Scientist: One phenylalanine catches my eye on this face of the archaeal ribosomal protein uL13, because so many of its neighbours are lysines and arginines. I want to learn what a small helical binder needs in order to sit there. Here are the two chains.
Target, uL13: MSKMIIDANGAVFGRLCSFVAKKILEGSEVAIINSEKAIITGNKKDIIGKYDAVVRKGGHSQKGPRYNRDPSRMLKRGIRGMLPDHRKGIGKEALSKVKCYNEIPEEFKDSKVLKINAVKKVKSMSLKELSEKI
Starting binder: SLAEELRRLVARLEALAARIRDMVRSGDFELDDLKDLIDRFYNTMENVRELPIDEKAKYADRLFRLLLEIDIYKSYYESLRQ

Backbone model:
Amino acid sequence: MSKMIIDANGAVFGRLCSFVAKKILEGSEVAIINSEKAIITGNKKDIIGKYDAVVRKGGHSQKGPRYNRDPSRMLKRGIRGMLPDHRKGIGKEALSKVKCYNEIPEEFKDSKVLKINAVKKVKSMSLKELSEKI
Amino acid sequence: SLAEELRRLVARLEALAARIRDMVRSGDFELDDLKDLIDRFYNTMENVRELPIDEKAKYADRLFRLLLEIDIYKSYYESLRQ
Repeated sequence: MSKMIIDANGAVFGRLCSFVAKKILEGSEVAIINSEKAIITGNKKDIIGKYDAVVRKGGHSQKGPRYNRDPSRMLKRGIRGMLPDHRKGIGKEALSKVKCYNEIPEEFKDSKVLKINAVKKVKSMSLKELSEKI
Repeated sequence: SLAEELRRLVARLEALAARIRDMVRSGDFELDDLKDLIDRFYNTMENVRELPIDEKAKYADRLFRLLLEIDIYKSYYESLRQ
């Protein structure tokens, strides 16, 4: 089966995750490029404000909370959430069929990509911005 | 009915997240109480995962933000337990 390459630039996170989850459950192998440019709609201050309590409490000098700040891993985590229970082999197997990349890996620079609709008229925050502030 | 079930599960996830957030902000809590809330959150999330993708897609952004927040709280709990 040929590999599907999806450009996440400007793609709404929820639509992207659900689309990819359906494709990998169908057996497609999916690569996602520009993962850091996927967007979450909403007011930036509201989105970030929910994390302040945890980030500040994790100020223990030796052992603060450890959390993933890599946009590509954030995206894969979101896709995992759209899949069935990991105890069922279909969900576990499907997740192995997706790879998320930040920016554009050299191997994909000249590849034909599928683009998910961008929404530029609404307040939004990219995964890159979110990763930098949490 | 599936849409209604999902709406109730999302509301429960938000309520659990708020309780965890308030507990951590207060700084006055037992580790077992924090663990219990976090476990309840993930159990509720497992029920969400078993619903059809088309229903879950409507809440995907919200579900991701909740999951990311609670993953961070779980890491915080683990740091305190050690």

Colleague: That residue is target Phe13, and the binder's third helix covers it with its own Phe64. Around them lie target Met74, Arg77 and Arg80 on one side, and Tyr51, Val54 and Lys57 on another. Everything we discuss, poses and outcomes alike, is a model's prediction; none of it is a laboratory measurement.

Scientist: Round one changes two helix 3 positions of the binder. How would binding shift with D61E and L67E?

Colleague: It would probably strengthen, so both edits carry forward into the reference. Asp61 hydrogen-bonds to the backbone of target Gly14. Glu61 instead packs on Ile40 and Thr41 and hydrogen-bonds to Thr41. Leu67 packs on target Arg77, while Glu67 forms a salt bridge with Arg80. A likely reason is that acids suit such a basic surface, though the two edits aren't separated.

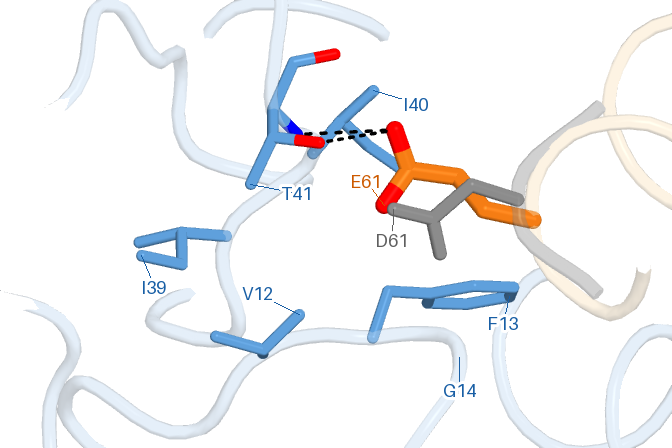
Close-up of D61E, with the old side chain gray, the new one orange and target residues, including Gly14, Ile40 and Thr41, blue. Throughout, dashed lines are the polar contacts of just the one model drawn; the text follows the consensus of the predictions, so the two can differ.

Scientist: Next, also on helix 3: is there any predicted binding penalty from A60L plus I72Y?

Colleague: Yes, a penalty, so the reference stays. Ala60 rests on target Gly14 and Met82; Leu60 keeps both and adds Phe13 and Cys17. Ile72 packs on Tyr51, Val54 and Tyr67, but Tyr72 reaches only Lys57. The whole pose also shifts, and binder Arg25 loses its hydrogen bond to the backbone of Gly49. Perhaps the bulkier side chains don't fit the original placement.

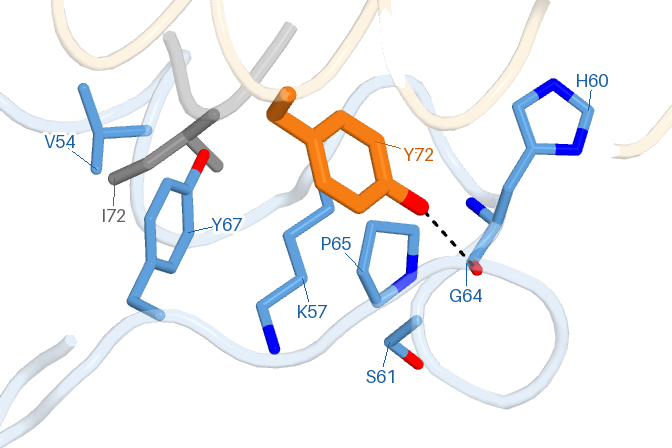
Close-up of I72Y, with target residues including Val54, Lys57 and Tyr67.

Scientist: Should the I53F, Y76I variant be considered a downgrade from the reference?

Colleague: Yes, a large predicted downgrade, and neither edit is kept. Ile53 packs on target Ala21, Lys22 and Leu25. Phe53 holds those and adds Ser18 and Met82, so more contact doesn't help here. Tyr76 touches Val54, Lys57 and Pro65, whereas Ile76 keeps only Val54. The salt bridge from binder Asp54 to Lys22 goes too. The lost aromatic ring at 76 may matter, but the pair can't be untangled.

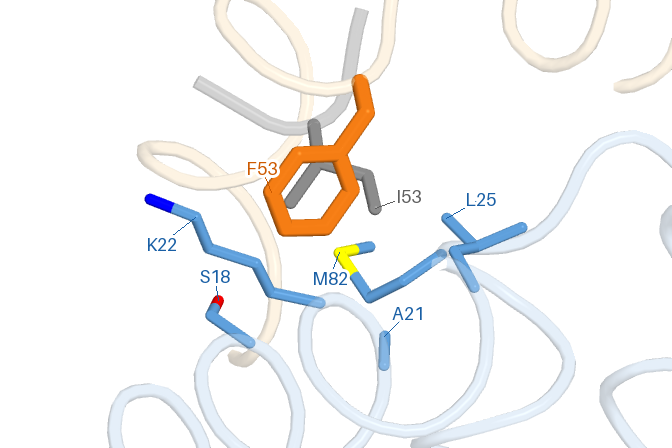
Close-up of I53F, with target residues Ser18, Ala21, Lys22, Leu25 and Met82.

Scientist: How would binding shift if the binder took on D54E and F64Y?

Colleague: It would probably not shift, and the reference stands. Glu54 keeps the salt bridge to target Lys22 that Asp54 makes. Phe64 packs on Phe13, Ile40 and Met74; Tyr64 keeps Phe13 and Met74, and swaps Ile40 for Tyr51 and Arg77. The pose moves and some helix 1 contacts go. Each edit preserves the chemistry, acid for acid and ring for ring, which may be why little changes.

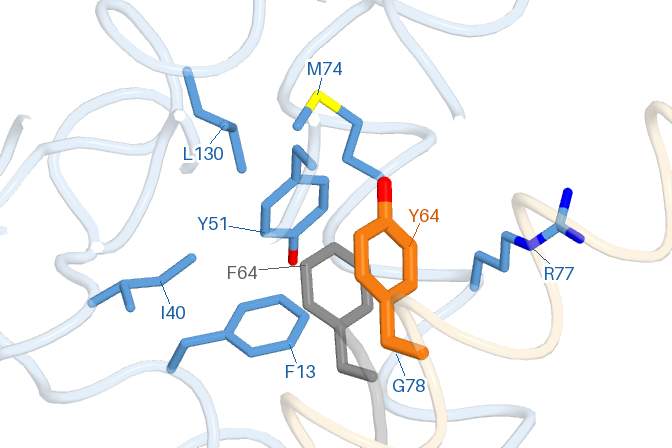
Close-up of F64Y, with target residues including Phe13, Tyr51, Met74 and Arg77.

Scientist: Any binding penalty expected from A57L with E67K?

Colleague: Yes, a penalty, so both are dropped. Ala57 only grazes target Ser18 and Met82, and Leu57 packs on Ser18. Glu67 has its salt bridge with Arg80, but Lys67 puts a positive charge beside that arginine. Binder Asp71 also loses its salt bridge with Arg77. Charge repulsion at 67 is the plainest candidate, with the share owed to Leu57 unknown.

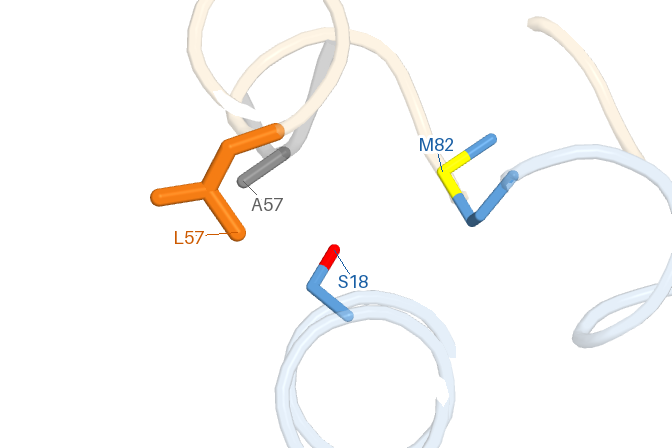
Close-up of A57L, with target residues Ser18 and Met82.

Scientist: Then E61D and E67M: is that variant a downgrade from the reference?

Colleague: Yes, a predicted downgrade, and the reference is unchanged. Asp61 returns to the backbone of target Gly14 and gives up Ile40 and Thr41. Met67 packs on Arg77 and Gly81, but the salt bridge to Arg80 is gone. Binder Arg49 gains a hydrogen bond to His86, which evidently doesn't compensate. Losing the charge pair probably contributes.

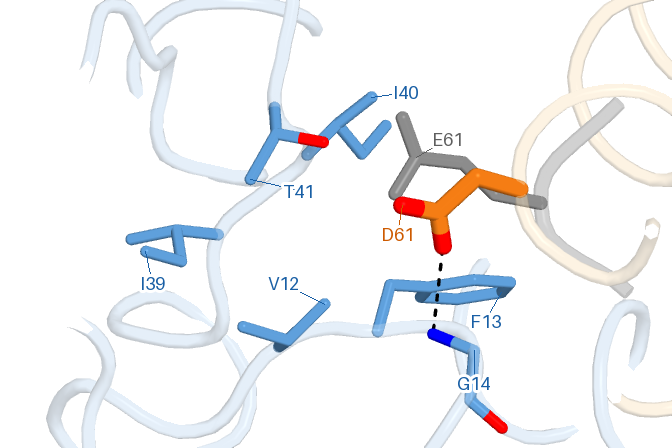
Close-up of E61D, with target residues including Gly14, Ile40 and Thr41.

Scientist: Three helix 3 edits come together now. How would A57Y, E61F and F64V shift binding?

Colleague: It would likely weaken, so none is adopted. Tyr57 packs on target Gly14 and Arg15 and hydrogen-bonds to Arg15. Phe61 trades the Thr41 hydrogen bonds for packing on Phe13, Ile40, Tyr51 and Leu130. Val64 keeps Phe13 and meets Arg77, but loses Ile40 and Met74. The pose shifts, leaving binder Arg21 and Arg25 near target Lys57. That crowding of positive charge may hurt, though no single edit can be blamed.

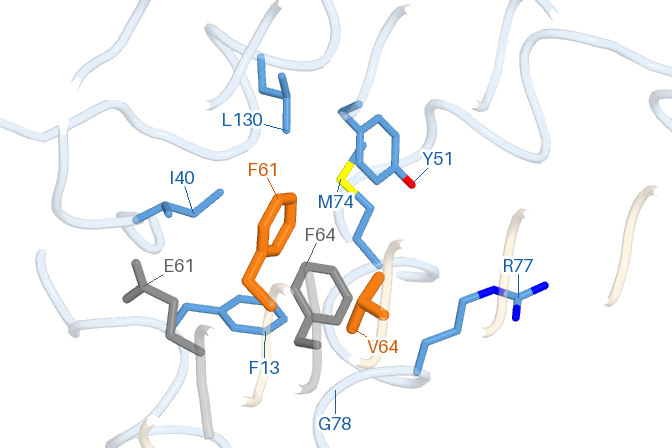
Close-up of E61F and F64V, with target residues including Phe13, Ile40, Tyr51 and Met74.

Scientist: Is there a predicted penalty from R49A, E69D and S79N?

Colleague: Yes, a penalty, and the reference holds. Arg49, on helix 2, sits near target Arg80, like charge to like; Ala49 removes that and packs on Pro84. Asp69 still packs on Tyr51 as Glu69 does, and position 79 has no lasting contact either way. Helix 1 loses its contacts with Gly49, Lys50 and Ala53. Those losses may weigh in, but the local contacts don't explain the result.

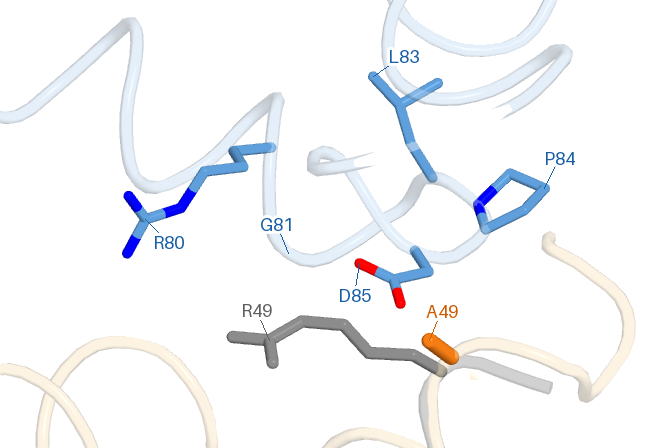
Close-up of R49A, with target residues including Arg80, Leu83, Pro84 and Asp85.

Scientist: What about M45F on helix 2, with Y73K and S75L near the end of helix 3? Is this one a downgrade?

Colleague: No, a predicted upgrade, and all three edits join the reference. Phe45 just grazes target Gly81, where Met45 has no steady contact. Lys73 keeps what Tyr73 does, a hydrogen bond to the backbone of Lys50 and packing on Val54. Ser75 packs on Pro65 and hydrogen-bonds to the backbone of Arg66; Leu75 gives up that bond but packs on Pro65, Arg66 and Tyr67. The greasier side chain at 75 plausibly helps, without proof that it does so alone.

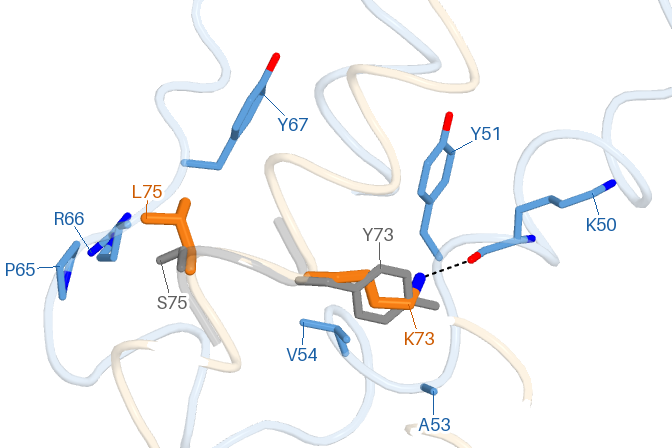
Close-up of Y73K and S75L, with target residues including Lys50, Val54, Pro65 and Tyr67.

Scientist: How would R49E with F64L shift binding?

Colleague: It would probably weaken by a wide margin, so neither edit stays. In the reference, Arg49 hydrogen-bonds to the backbone of target Arg80, and Phe64 packs on Phe13, Ile40, Met74 and Gly78. The model can't place the variant reliably, so its new contacts are unknown. Losing the arginine's hydrogen bond and the aromatic ring are both possible causes.

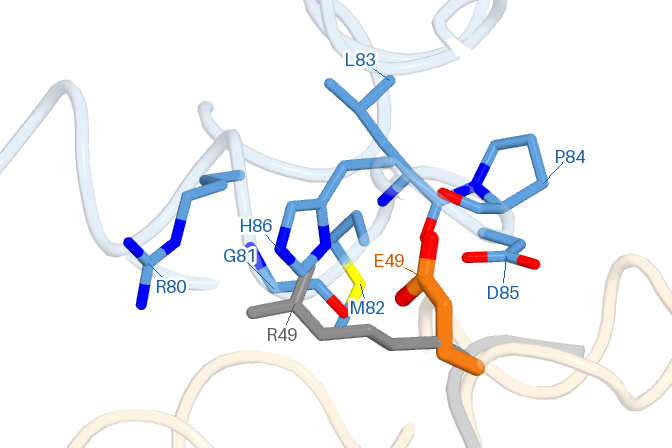
Close-up of R49E, laid onto the earlier design's pose, with target residues including Arg80, Leu83, Pro84 and Asp85.

Scientist: Any binding penalty from N47R and I53V?

Colleague: None is expected; it's a bonus, and both edits enter the reference. Position 47, on helix 2, has no steady target contact before or after. Ile53 packs on target Ala21, Lys22 and Leu25, while Val53 keeps the first two and exchanges Leu25 for Ser18. A slightly smaller side chain may suit this spot, but the contribution of Arg47 can't be ruled out.

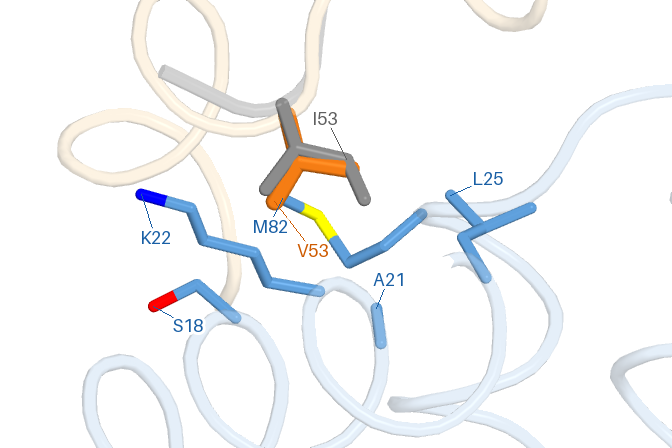
Close-up of I53V, with target residues including Ser18, Ala21, Lys22 and Leu25.

Scientist: Would E67M plus L68G be a downgrade from this reference?

Colleague: Yes, a predicted downgrade, and the reference stays put. Glu67 loses its salt bridge with target Arg80, and Met67 finds no steady partner. Leu68 packs on Val54 and Arg77, but Gly68 only skims Val54 and Tyr67. Binder Asp71 also loses its salt bridge to Arg77. Removing a charge and a greasy side chain together probably costs binding.

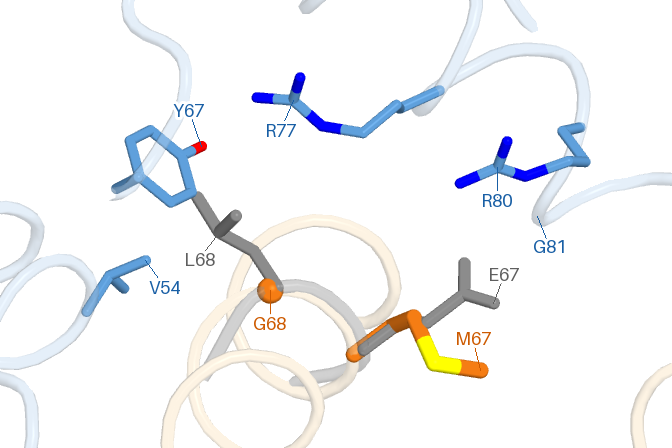
Close-up of L68G and E67M, with target residues including Val54, Arg77 and Arg80.

Scientist: How would K56E and Y76Q, both on helix 3, change things?

Colleague: Binding would probably weaken greatly, so both are rejected. Lys56 hydrogen-bonds to the backbone of target Met82 and packs on its side chain, while Tyr76 packs on Lys57. Again the variant has no dependable pose, so its contacts can't be read. Reversing the charge at 56 and losing the ring at 76 are both suspects.

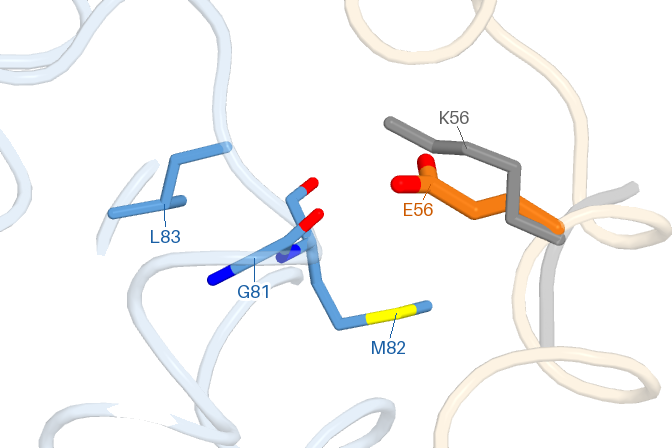
Close-up of K56E, laid onto the earlier design's pose, with target residues Gly81, Met82 and Leu83.

Scientist: Is there a penalty from E69K and K73D?

Colleague: Yes, a predicted penalty, with no change to the reference. Lys69 packs on target Val54 just as Glu69 does. Lys73 hydrogen-bonds to the backbone of Arg56, and Asp73 has no steady contact at all. The shorter side chain may simply fail to reach, even though its charge should suit a basic surface.

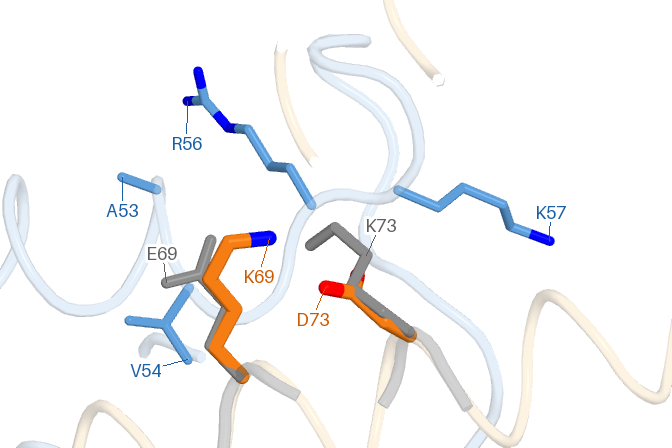
Close-up of K73D and E69K, with target residues including Val54, Arg56 and Lys57.

Scientist: Consider A15E on helix 1 with R62K and L63I on helix 3. A downgrade?

Colleague: No, essentially a lateral move by prediction, so the reference is retained. Positions 15 and 62 have no steady target contact before or after. Leu63 has none either, though Ile63 packs on target Gly81. These edits sit mostly outside the interface, which probably explains the small effect.

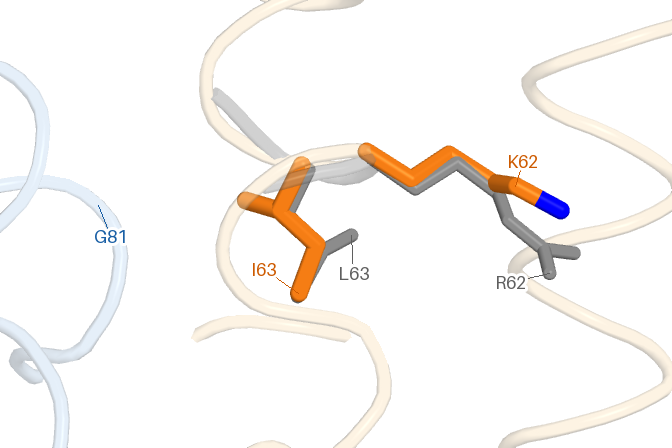
Close-up of L63I and R62K, with target residue Gly81.

Scientist: And how would E50M with K56R shift binding?

Colleague: It would likely weaken, so neither edit is taken up. Glu50, on helix 2, only brushes target Pro84 and Asp85, and Met50 has no steady contact. Arg56 keeps both the hydrogen bond to the backbone of Met82 and the packing on it. Binder Val53 loses Ala21. These contacts give no clear reason for the drop.

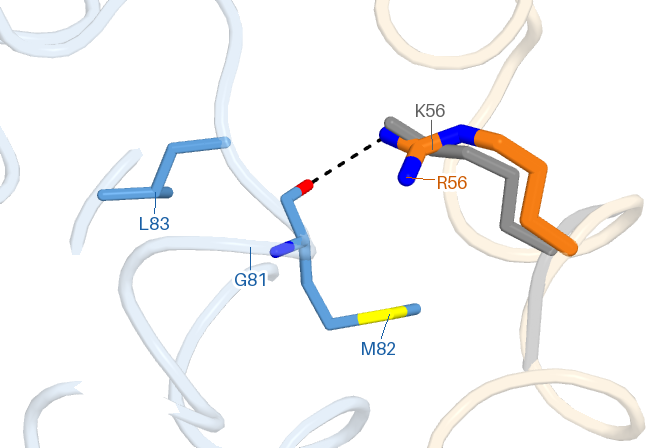
Close-up of K56R, with target residues Gly81, Met82 and Leu83.

Scientist: Which design stands at the end?

Colleague: The reference from the N47R, I53V round. It carries D61E, L67E, M45F, Y73K, S75L, N47R and I53V, and is predicted to be far better than the start.
Final binder: SLAEELRRLVARLEALAARIRDMVRSGDFELDDLKDLIDRFYNTFERVRELPVDEKAKYAERLFRLELEIDIKKLYYESLRQ

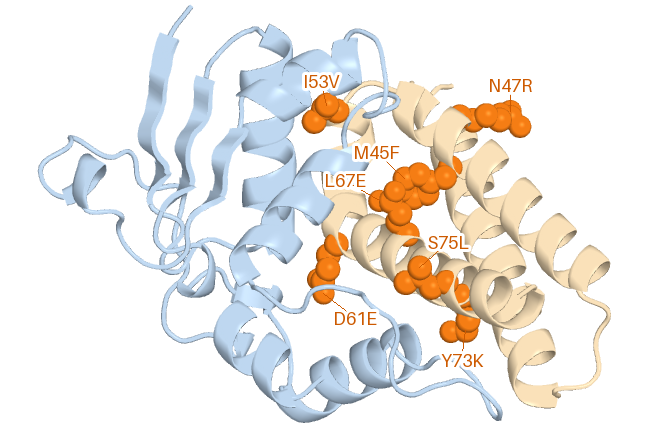
The whole final complex, target pale blue and binder pale orange, with side chains that differ from the start as orange spheres.

Scientist: So what does this target want from a binder?

Colleague: The predictions favor a helix that pairs greasy side chains with well-placed charges. At 64, an aromatic ring suits the Phe13 and Met74 pocket: Phe and Tyr score alike, while Val and Leu appear only in weaker combinations. Leu68 and Ile72 cover Val54 and its surroundings, and Leu75 packs on Pro65. Tyr76 looks worth keeping near Lys57, since both replacements come in much weaker pairs.

Acids belong opposite the target's arginines and lysines. Glu67 faces Arg80, and both Lys and Met there accompany losses. Asp71 pairs with Arg77 and Arg80, and Asp54 with Lys22, where Glu seems to serve equally well. Glu61 is in the best design, but its own share is unproven.

Basic side chains still have a place where they reach the target's backbone: Lys56 at Met82, Arg49 at Arg80 and Leu83, and Lys73 at Arg56.

The predictions also favor modest size beside Ser18, Ala21 and Gly14: Val at 53, Ala at 57 and 60. What to avoid is bulk there, a positive charge at 67, or an acid at 49, 56 or 73. Most of these edits were tried in company, so treat each lesson as a lead, not a rule.